# Nanobody mutants against TsaE

A phenylalanine on a helix, flanked by other aromatic residues and by acidic ones, marked the site addressed here on the tRNA threonylcarbamoyladenosine biosynthesis protein TsaE from Desulfurellales. The binder was a nanobody (VHH) of 116 residues. Every structure and every effect on binding below came from computation, not from experiment.

Target sequence: MIYNIKTLSQTKKIAQEFAQIIKNKNQAIIFLKGDLGSGKTTFVRFVLHYLGIKDFKGSPSFTIAHEYYTKEKKVIHMDLYRIQTKEELLNAGIFEYFDQVAIFFIEWPNLLEIKPDIVIEFNSTIKQRSIGIDWATN

Starting nanobody: QLQLVESGGGLVQAGGSLRLSCTASGSASVMGWFRQGPGKEREFVAVIIRRRGITYYVDSVKGRFTISRDNAKNTLYLQMNSLKSEDTAVYYCAARLPGERGKEYWGKGTRVTVSS

Backbone model:
């Protein structure tokens, strides 16, 4: 499913719909792919808001991960932008997070050789912005 | 306190195969293999996560080595195929318990010697 985006309000509506779908999941791995400034972190902020999480801590690009809790589930927001090798990935303790039952939002997942449940692609050109959402079939 | 006991090391000809085992005294969230060659620093070989069976390998062993675990037996395996002389090292089993980020438990190691 591809959504063409002209306004922030359109991004919020997509995020609200996405949040309703994942409310029924205890766990998921969600890859967020796209360039800097393409809207990945903003999308996560809106989804977390619609899940009832009001204390968004921003992008975890320096801290690697931020953890959030609702009454029903754990949400982990990761940003792997600064991780450039598999050795750095191991040393940063990333794999310990995946042993948890949680909803994972992962920005810059390039080095992860794991199968995501959902891939969200953020495309931004001078002329156009779009969000593509691909649901994995298993 | 987690105890790790390795086995399966030995002498093998280049091109040959070995299977290493590591039995843990409890359930670990992350288990892996590291190795230290003569005069070298210890290096990462492979890791496997209890949940989801997620695995990672150093590039030099990808396609030749397979890590696996039997969670019911708390046992980690490393199947090593197409062995090369540069694979000669002491192989260490390592593990991390749930909730103990930054603390690693290590076995005593098992020696693998690959002769040409």
């Amino acid at each position: 499913m591809i959504y063409n985006i002209k306004t922030l309000s359109q991004t919020k509506k997509i995020a609200q719909e996405f949040a309703q779908i994942i409310k029924n999941k205890n766990q998921a791995i969600i890859f967020l792919k796209g360039d800097l400034g393409s809207g990945k972190t903003t999308f996560v902020r809106f989804v977390l808001h619609y899940l009832g999480i009001k204390d968004f801590k921003g992008s975890p690009s320096f801290t690697i991960a931020h953890e959030y809790y609702t009454k029903e589930k754990k949400v982990i927001h990761m940003d792997l932008y600064r991780i450039q090798t598999k050795e750095e990935l191991l040393n940063a303790g990333i794999f310990e997070y995946f042993d948890q039952v949680a909803i994972f939002f992962i920005e810059w997942p390039n080095l992860l050789e794991i199968k995501p449940d959902i891939v969200i692609e953020f495309n931004s050109t001078i002329k156009q912005r779009s969000i593509g959402i691909d649901w994995a079939t298993n | 306190q987690l105890q790790l006991v390795e086995s399966g090391g030995g002498l093998v000809q280049a091109g040959g195969s070995l299977r290493l085992s590591c039995t843990a005294s409890g359930s670990a969230s992350v288990m892996g293999w590291f190795r230290q060659g003569p005069g070298k620093e210890r290096e990462f070989v492979a890791v496997i996560i209890r949940r989801r069976g997620i695995t990672y390998y150093v590039d030099s062993v990808k396609g030749r080595f397979t890590i696996s675990r039997d969670n019911a037996k708390n046992t980690l395996y490393l199947q090593m195929n197409s062995l090369k002389s540069e694979d000669t090292a002491v192989y260490y089993c390592a593990a991390r318990l749930p909730g103990e980020r930054g603390k690693e438990y290590w076995g005593k190691g098992t020696r693998v010697t690959v002769s040409s």

Residues were numbered sequentially along each chain, without an antibody numbering scheme. Each mutant was built on and compared with the baseline, meaning the best design up to that point.

## The edge around target Asp99

With lysine in place of the binder's Ile49, the interface was predicted to become weaker. The isoleucine, in CDR2, had rested against target Phe95, Phe98 and Asp99, whereas the mutant could not be placed reliably on the target. A long, charged side chain probably suited the aromatic rings poorly, even with an aspartate nearby.

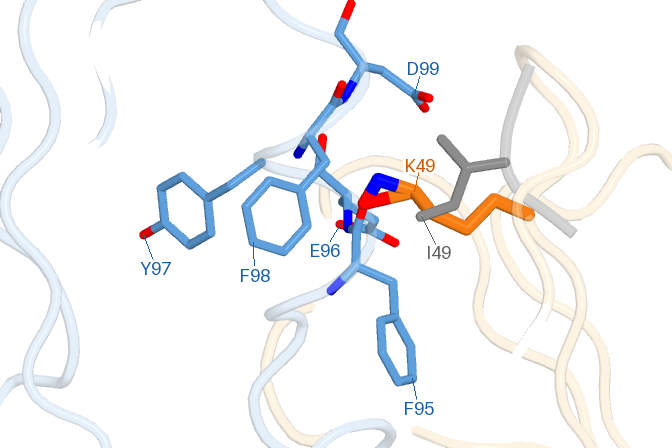
Lysine in place of binder Ile49 near target Phe95, Phe98 and Asp99, with the old side chain in gray, the new one in orange and target residues in blue. Each close-up shows one of several predicted models, with close polar atoms joined by dashes; some don't hold up in repeat predictions, and the text doesn't count them.

The bottom line on arginine in place of Ser29 was poorer predicted binding. This small CDR1 residue had touched target Asp99. Arginine might have paired with that acid, but no dependable binding geometry emerged, so the contacts offered no explanation.

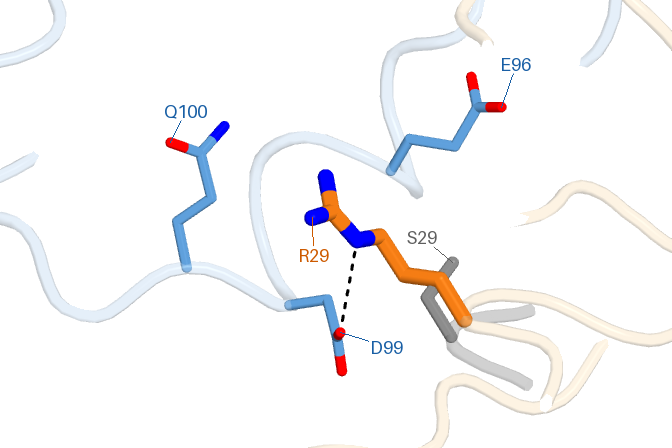
Arginine in place of binder Ser29, with target Glu96, Asp99 and Gln100.

For the mutant with threonine in place of Ile49, computed affinity was similar to the baseline's. Threonine still touched target Asp99 but no longer reached Phe95 or Phe98, and binder Arg50 traded its salt bridge with Asp99 for a backbone hydrogen bond. A branched shape like isoleucine's may have made threonine tolerable. The starting design remained the baseline.

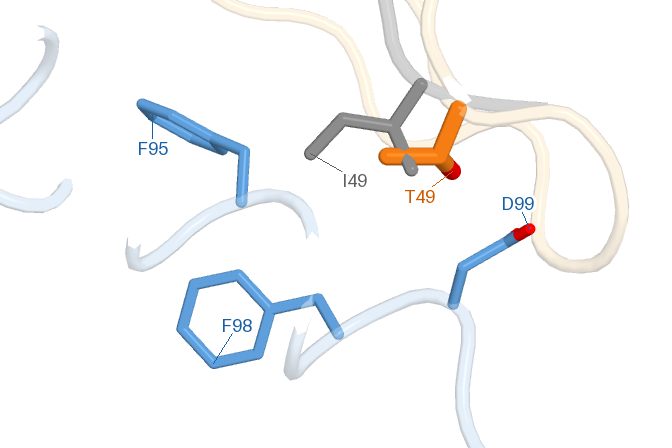
Threonine in place of binder Ile49, beside target Phe95, Phe98 and Asp99.

## The helical face around target Lys86, Leu90 and Phe95

In the mutant with valine in place of Tyr56, the modelled interaction was strengthened. The tyrosine, just past CDR2, had lain against target Lys86, Leu89, Phe95, Leu112 and Glu113 and hydrogen-bonded to the backbone of Leu111 and Glu113. Valine kept only Lys86 and Phe95, but Lys86 now also met binder Phe44 and the backbone of binder Tyr57. The smaller residue may have let its neighbours settle closer, and it was carried forward.

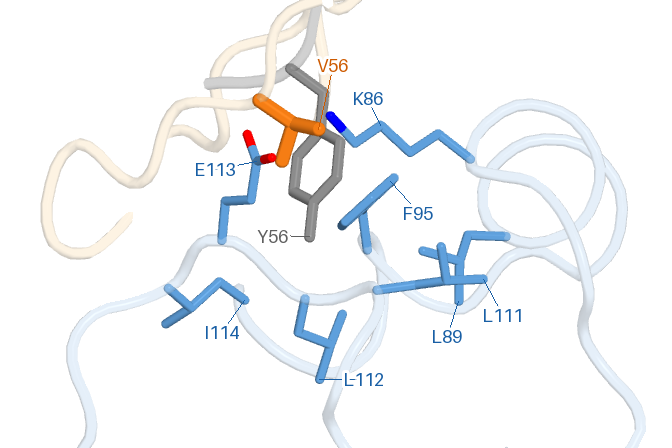
Valine in place of binder Tyr56, with target Lys86, Leu89, Phe95 and Leu111 to Ile114.

Glutamine in place of Arg96 seemingly raised the predicted affinity. At this CDR3 position both residues hydrogen-bonded to the backbone of target Leu90, but glutamine leaned on Leu90 where arginine had leaned on Glu96. Further along the loop, binder Gly99 gained a backbone hydrogen bond to target Glu96. Better seating of CDR3 perhaps outweighed the loss of the salt bridge between binder Asp59 and target Lys86. This mutant became the baseline.

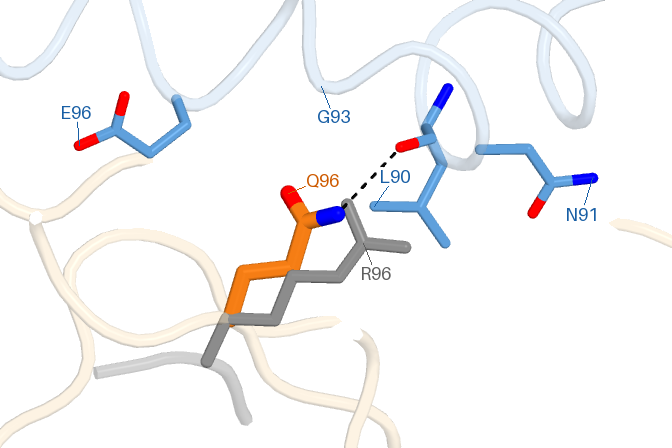
Glutamine in place of binder Arg96, among target Leu90, Asn91, Gly93 and Glu96.

Tyrosine in place of Val56 gave what was expected to be a far poorer binder. Valine had sat against target Lys86 and Phe95, and restoring the ring left the nanobody without a credible placement. The result agreed with the earlier preference for a small residue here, although it was unclear why tyrosine had been accommodated alongside binder Arg96 and not Gln96.

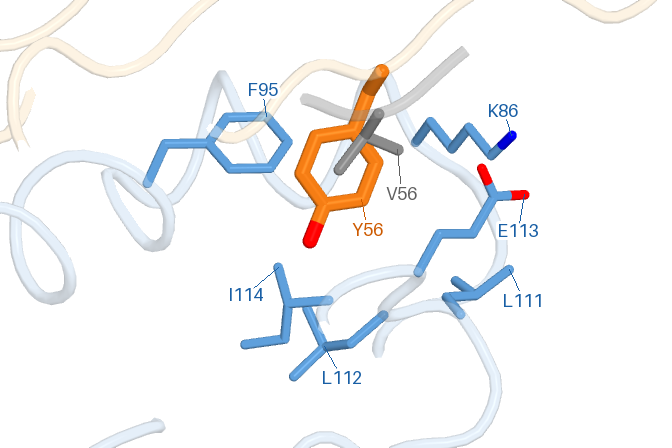
Tyrosine in place of binder Val56, with target Lys86, Phe95 and Leu111 to Ile114.

With tyrosine in place of Val47, the interface was predicted to become much weaker. Valine, in the strand leading into CDR2, had touched target Phe95, and tyrosine reached Leu90 as well. However, binder Phe34 lost contact with target Glu87, binder Gln96 stopped packing against Leu90, and binder Glu104 left Asn91. The bulky ring probably gained its contact by displacing its neighbours.

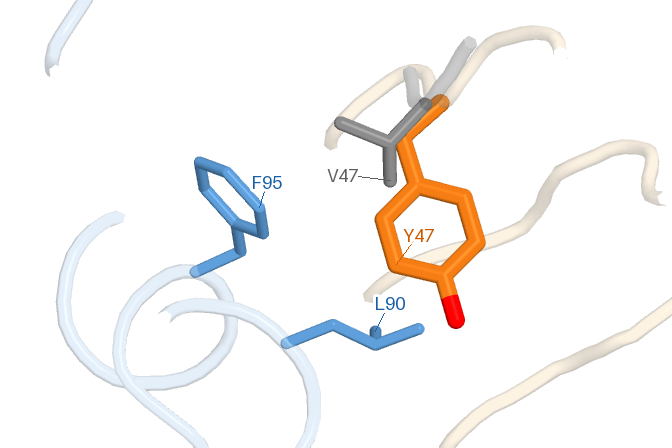
Tyrosine in place of binder Val47, next to target Leu90 and Phe95.

For asparagine in place of Ser29, methionine in place of Val56 and phenylalanine in place of Gln96, the bottom line was much poorer computed binding. Asparagine stayed on target Asp99, methionine added Leu89, and phenylalanine touched Leu90 without glutamine's hydrogen bond to its backbone. Binder Arg101 also lost a salt bridge with target Glu96. The lost polar contacts may have mattered, but no single change could be blamed.

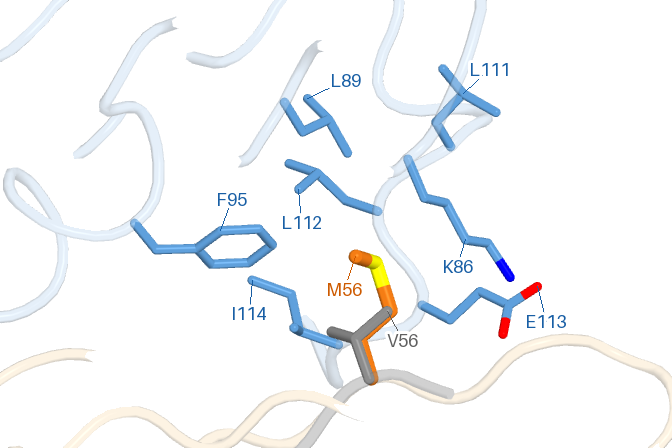
Methionine in place of binder Val56, with target Lys86, Leu89 and Phe95.

## The aromatic patch at target Phe95 and Phe98, and its surroundings

The mutant with asparagine in place of Ile49 had far lower predicted affinity than the baseline. Isoleucine had covered target Phe95, Phe98 and Asp99, and with asparagine no convincing complex was obtained. Since threonine had been tolerated, the likely problem was a polar amide lacking the branched, partly nonpolar shape that isoleucine and threonine share.

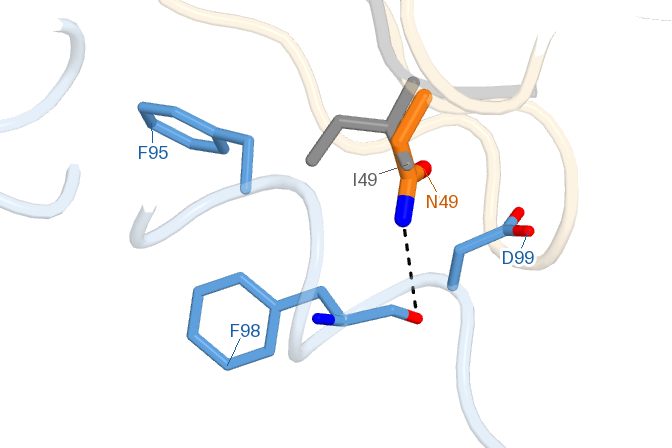
Asparagine in place of binder Ile49, facing target Phe95, Phe98 and Asp99.

In the mutant combining threonine in place of Ile49, isoleucine in place of Gln96 and tryptophan in place of Glu104, the modelled interaction was strengthened. Threonine touched only target Phe95, isoleucine lay against Glu96 instead of Leu90, and tryptophan, at the end of CDR3, kept Leu90 but not Asn91. Binder Phe44 and Val47 also closed onto Leu90, and binder Ile54 onto Phe95. Fuller nonpolar cover of these target residues was a plausible cause, though the credit could not be divided. All three changes entered the baseline.

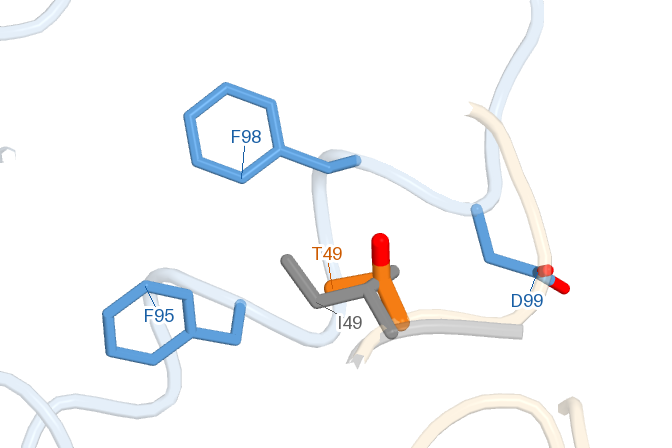
Threonine in place of binder Ile49, with target Phe95, Phe98 and Asp99.

Arginine in place of Val47 appeared to lower the computed affinity sharply. Valine had been resting on target Leu90, and the mutant had no trustworthy position on the target. Together with the tyrosine result, this suggested little room at position 47, with a charge among nonpolar residues a possible further cost.

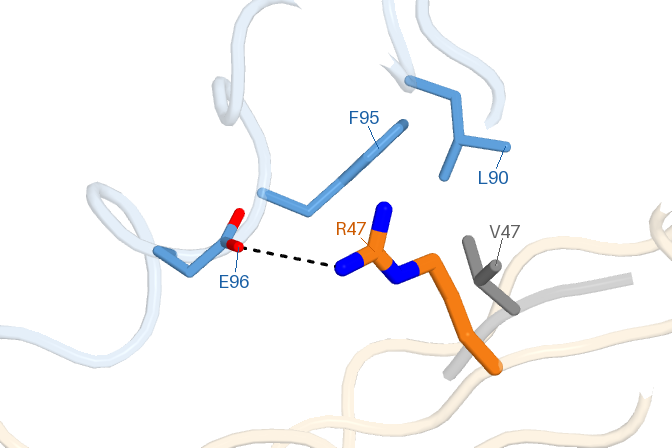
Arginine in place of binder Val47, near target Leu90, Phe95 and Glu96.

## The loops over target Glu96 and Asp99

Glycine in place of Arg50 made a binder predicted to be poorer than the baseline. The CDR2 arginine's salt bridge with target Asp99 gave way to a backbone hydrogen bond. Binder Arg51 gained hydrogen bonds to target Asp99 and Gln100, while binder Arg52 lost its salt bridge with Asp117. The new bonds apparently did not make up for the lost charge pairing, and glycine may also have loosened the loop.

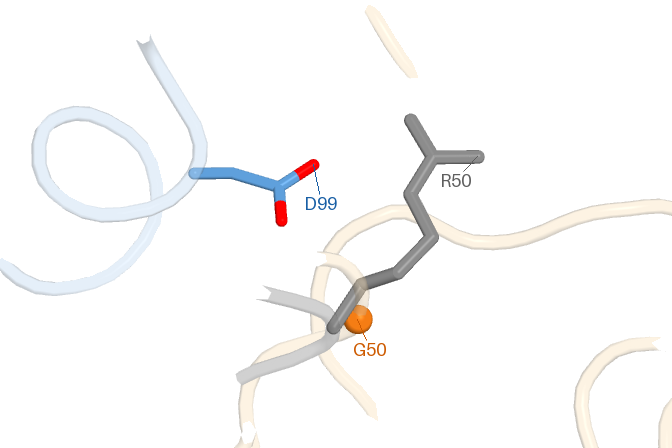
Glycine in place of binder Arg50, opposite target Asp99.

With lysine in place of Gly102, the modelled interface became neither stronger nor weaker. The backbone of this CDR3 glycine had hydrogen-bonded to target Glu96. Lysine touched target Ala92 instead, and binder Gly99 took up a backbone bond to Glu96, which may have balanced the exchange. The change was not kept.

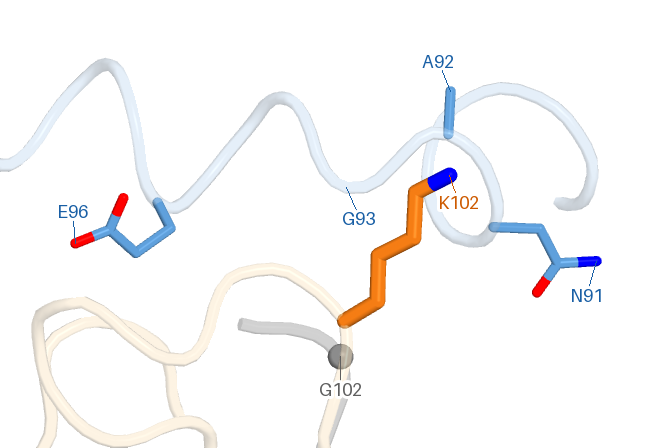
Lysine in place of binder Gly102, with target Asn91, Ala92, Gly93 and Glu96.

The bottom line on histidine in place of Gly102 was that predicted binding was essentially unaffected. Histidine likewise met target Ala92, and binder Gly99 again supplied the bond to Glu96. The position seemed to accept quite different side chains without profiting from them, and glycine stayed.

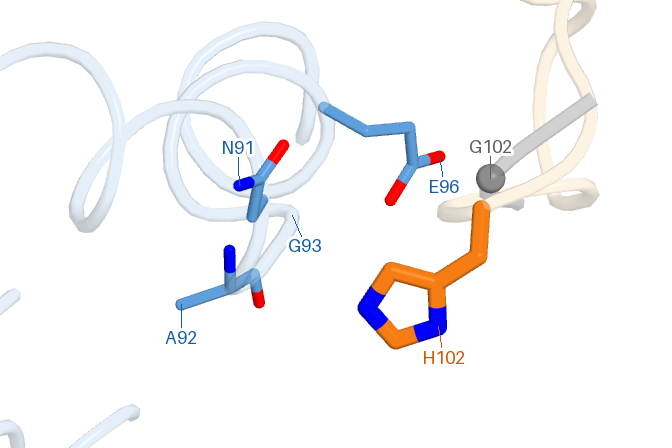
Histidine in place of binder Gly102, beside target Asn91, Ala92, Gly93 and Glu96.

For the mutant with aspartate in place of Thr49, expected affinity was lower than the baseline's. Threonine had sat against target Phe95, whereas aspartate only grazed Phe95 and Phe98, and binder Arg52 lost its salt bridge with target Asp117. A carboxylate was probably a poor match for aromatic rings bordered by acidic residues.

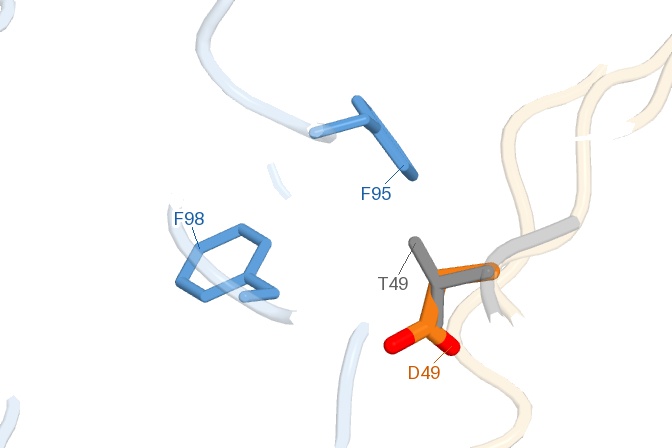
Aspartate in place of binder Thr49, with target Phe95 and Phe98.

In the mutant carrying arginine in place of Ser29, threonine in place of Ile54 and asparagine in place of Glu100, the computed interaction was greatly weakened. The new arginine paired with target Asp99, while binder Arg50 and Arg52 lost their salt bridges. At position 54 in CDR2, threonine kept target Ile114 but gave up Phe95 and Phe98. Binder residue 100 hardly reached target Glu96 in either form. Competition for Asp99 and lost aromatic contact were both plausible causes, but could not be separated.

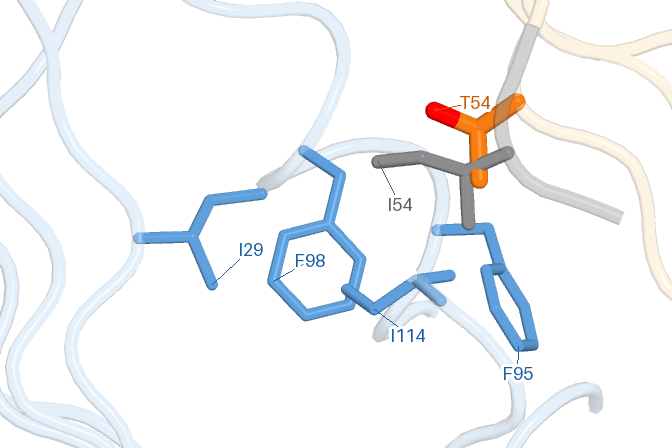
Threonine in place of binder Ile54, among target Ile29, Phe95, Phe98 and Ile114.

Lysine in place of Arg51, glutamate in place of Arg101 and glutamine in place of Gly102 together seemed to leave predicted affinity far below the baseline's. Lysine stayed on target Asp99 but lacked arginine's hydrogen bond to Gln27 and its contacts with Gln100 and Val101. Binder Arg101 had hydrogen-bonded to target Tyr97 and the backbone of Ala92; glutamate did neither and brought a like charge close to Glu96. Glutamine found no stable partner, and the nanobody shifted on the target. Repulsion probably contributed, although it was not tested alone.

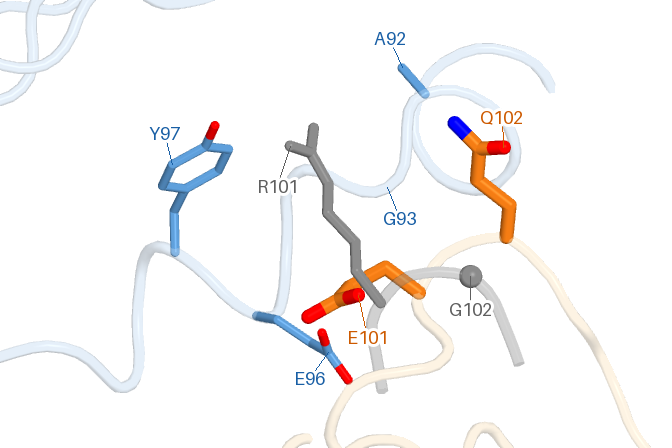
Glutamate in place of binder Arg101 and glutamine in place of Gly102, with target Ala92, Gly93, Glu96 and Tyr97.

## The whole interface

The best design had threonine in place of Ile49, valine in place of Tyr56, isoleucine in place of Arg96 and tryptophan in place of Glu104. It was predicted to bind far better than the starting nanobody, and its interface was modelled with moderate confidence.

Final nanobody: QLQLVESGGGLVQAGGSLRLSCTASGSASVMGWFRQGPGKEREFVAVITRRRGITVYVDSVKGRFTISRDNAKNTLYLQMNSLKSEDTAVYYCAAILPGERGKWYWGKGTRVTVSS

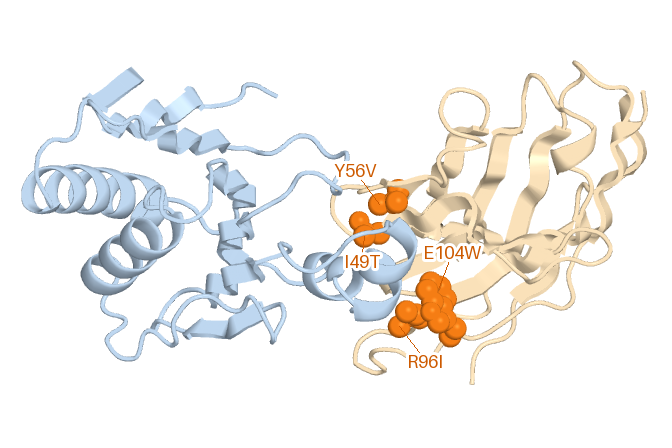
The final complex, with the target in pale blue, the binder in pale orange and the side chains that differ from the start as orange spheres.

The predictions favored a largely nonpolar centre. Binder Phe34, Phe44, Val47 and Trp104 covered target Leu90, while binder Val30, Thr49, Ile54 and Val56 surrounded target Phe95. Compact, branched side chains did best where tested singly: valine at 47 and 56, and isoleucine or threonine at 49. Binder Ile96 and Trp104 were supported only as part of a combination.

Around that centre, the predictions favored keeping the binder's arginines against the acidic rim: Arg50 and Arg51 at target Asp99, Arg52 at Asp117, and Arg101 at Glu96 and Tyr97, though only Arg50 was changed alone. Binder position 102 tolerated larger residues, but extra positive charge was no general remedy. The changes to avoid in the binder were arginine at 29, tyrosine or arginine at 47, tyrosine at 56, lysine, asparagine or aspartate at 49, and probably an acid facing target Glu96.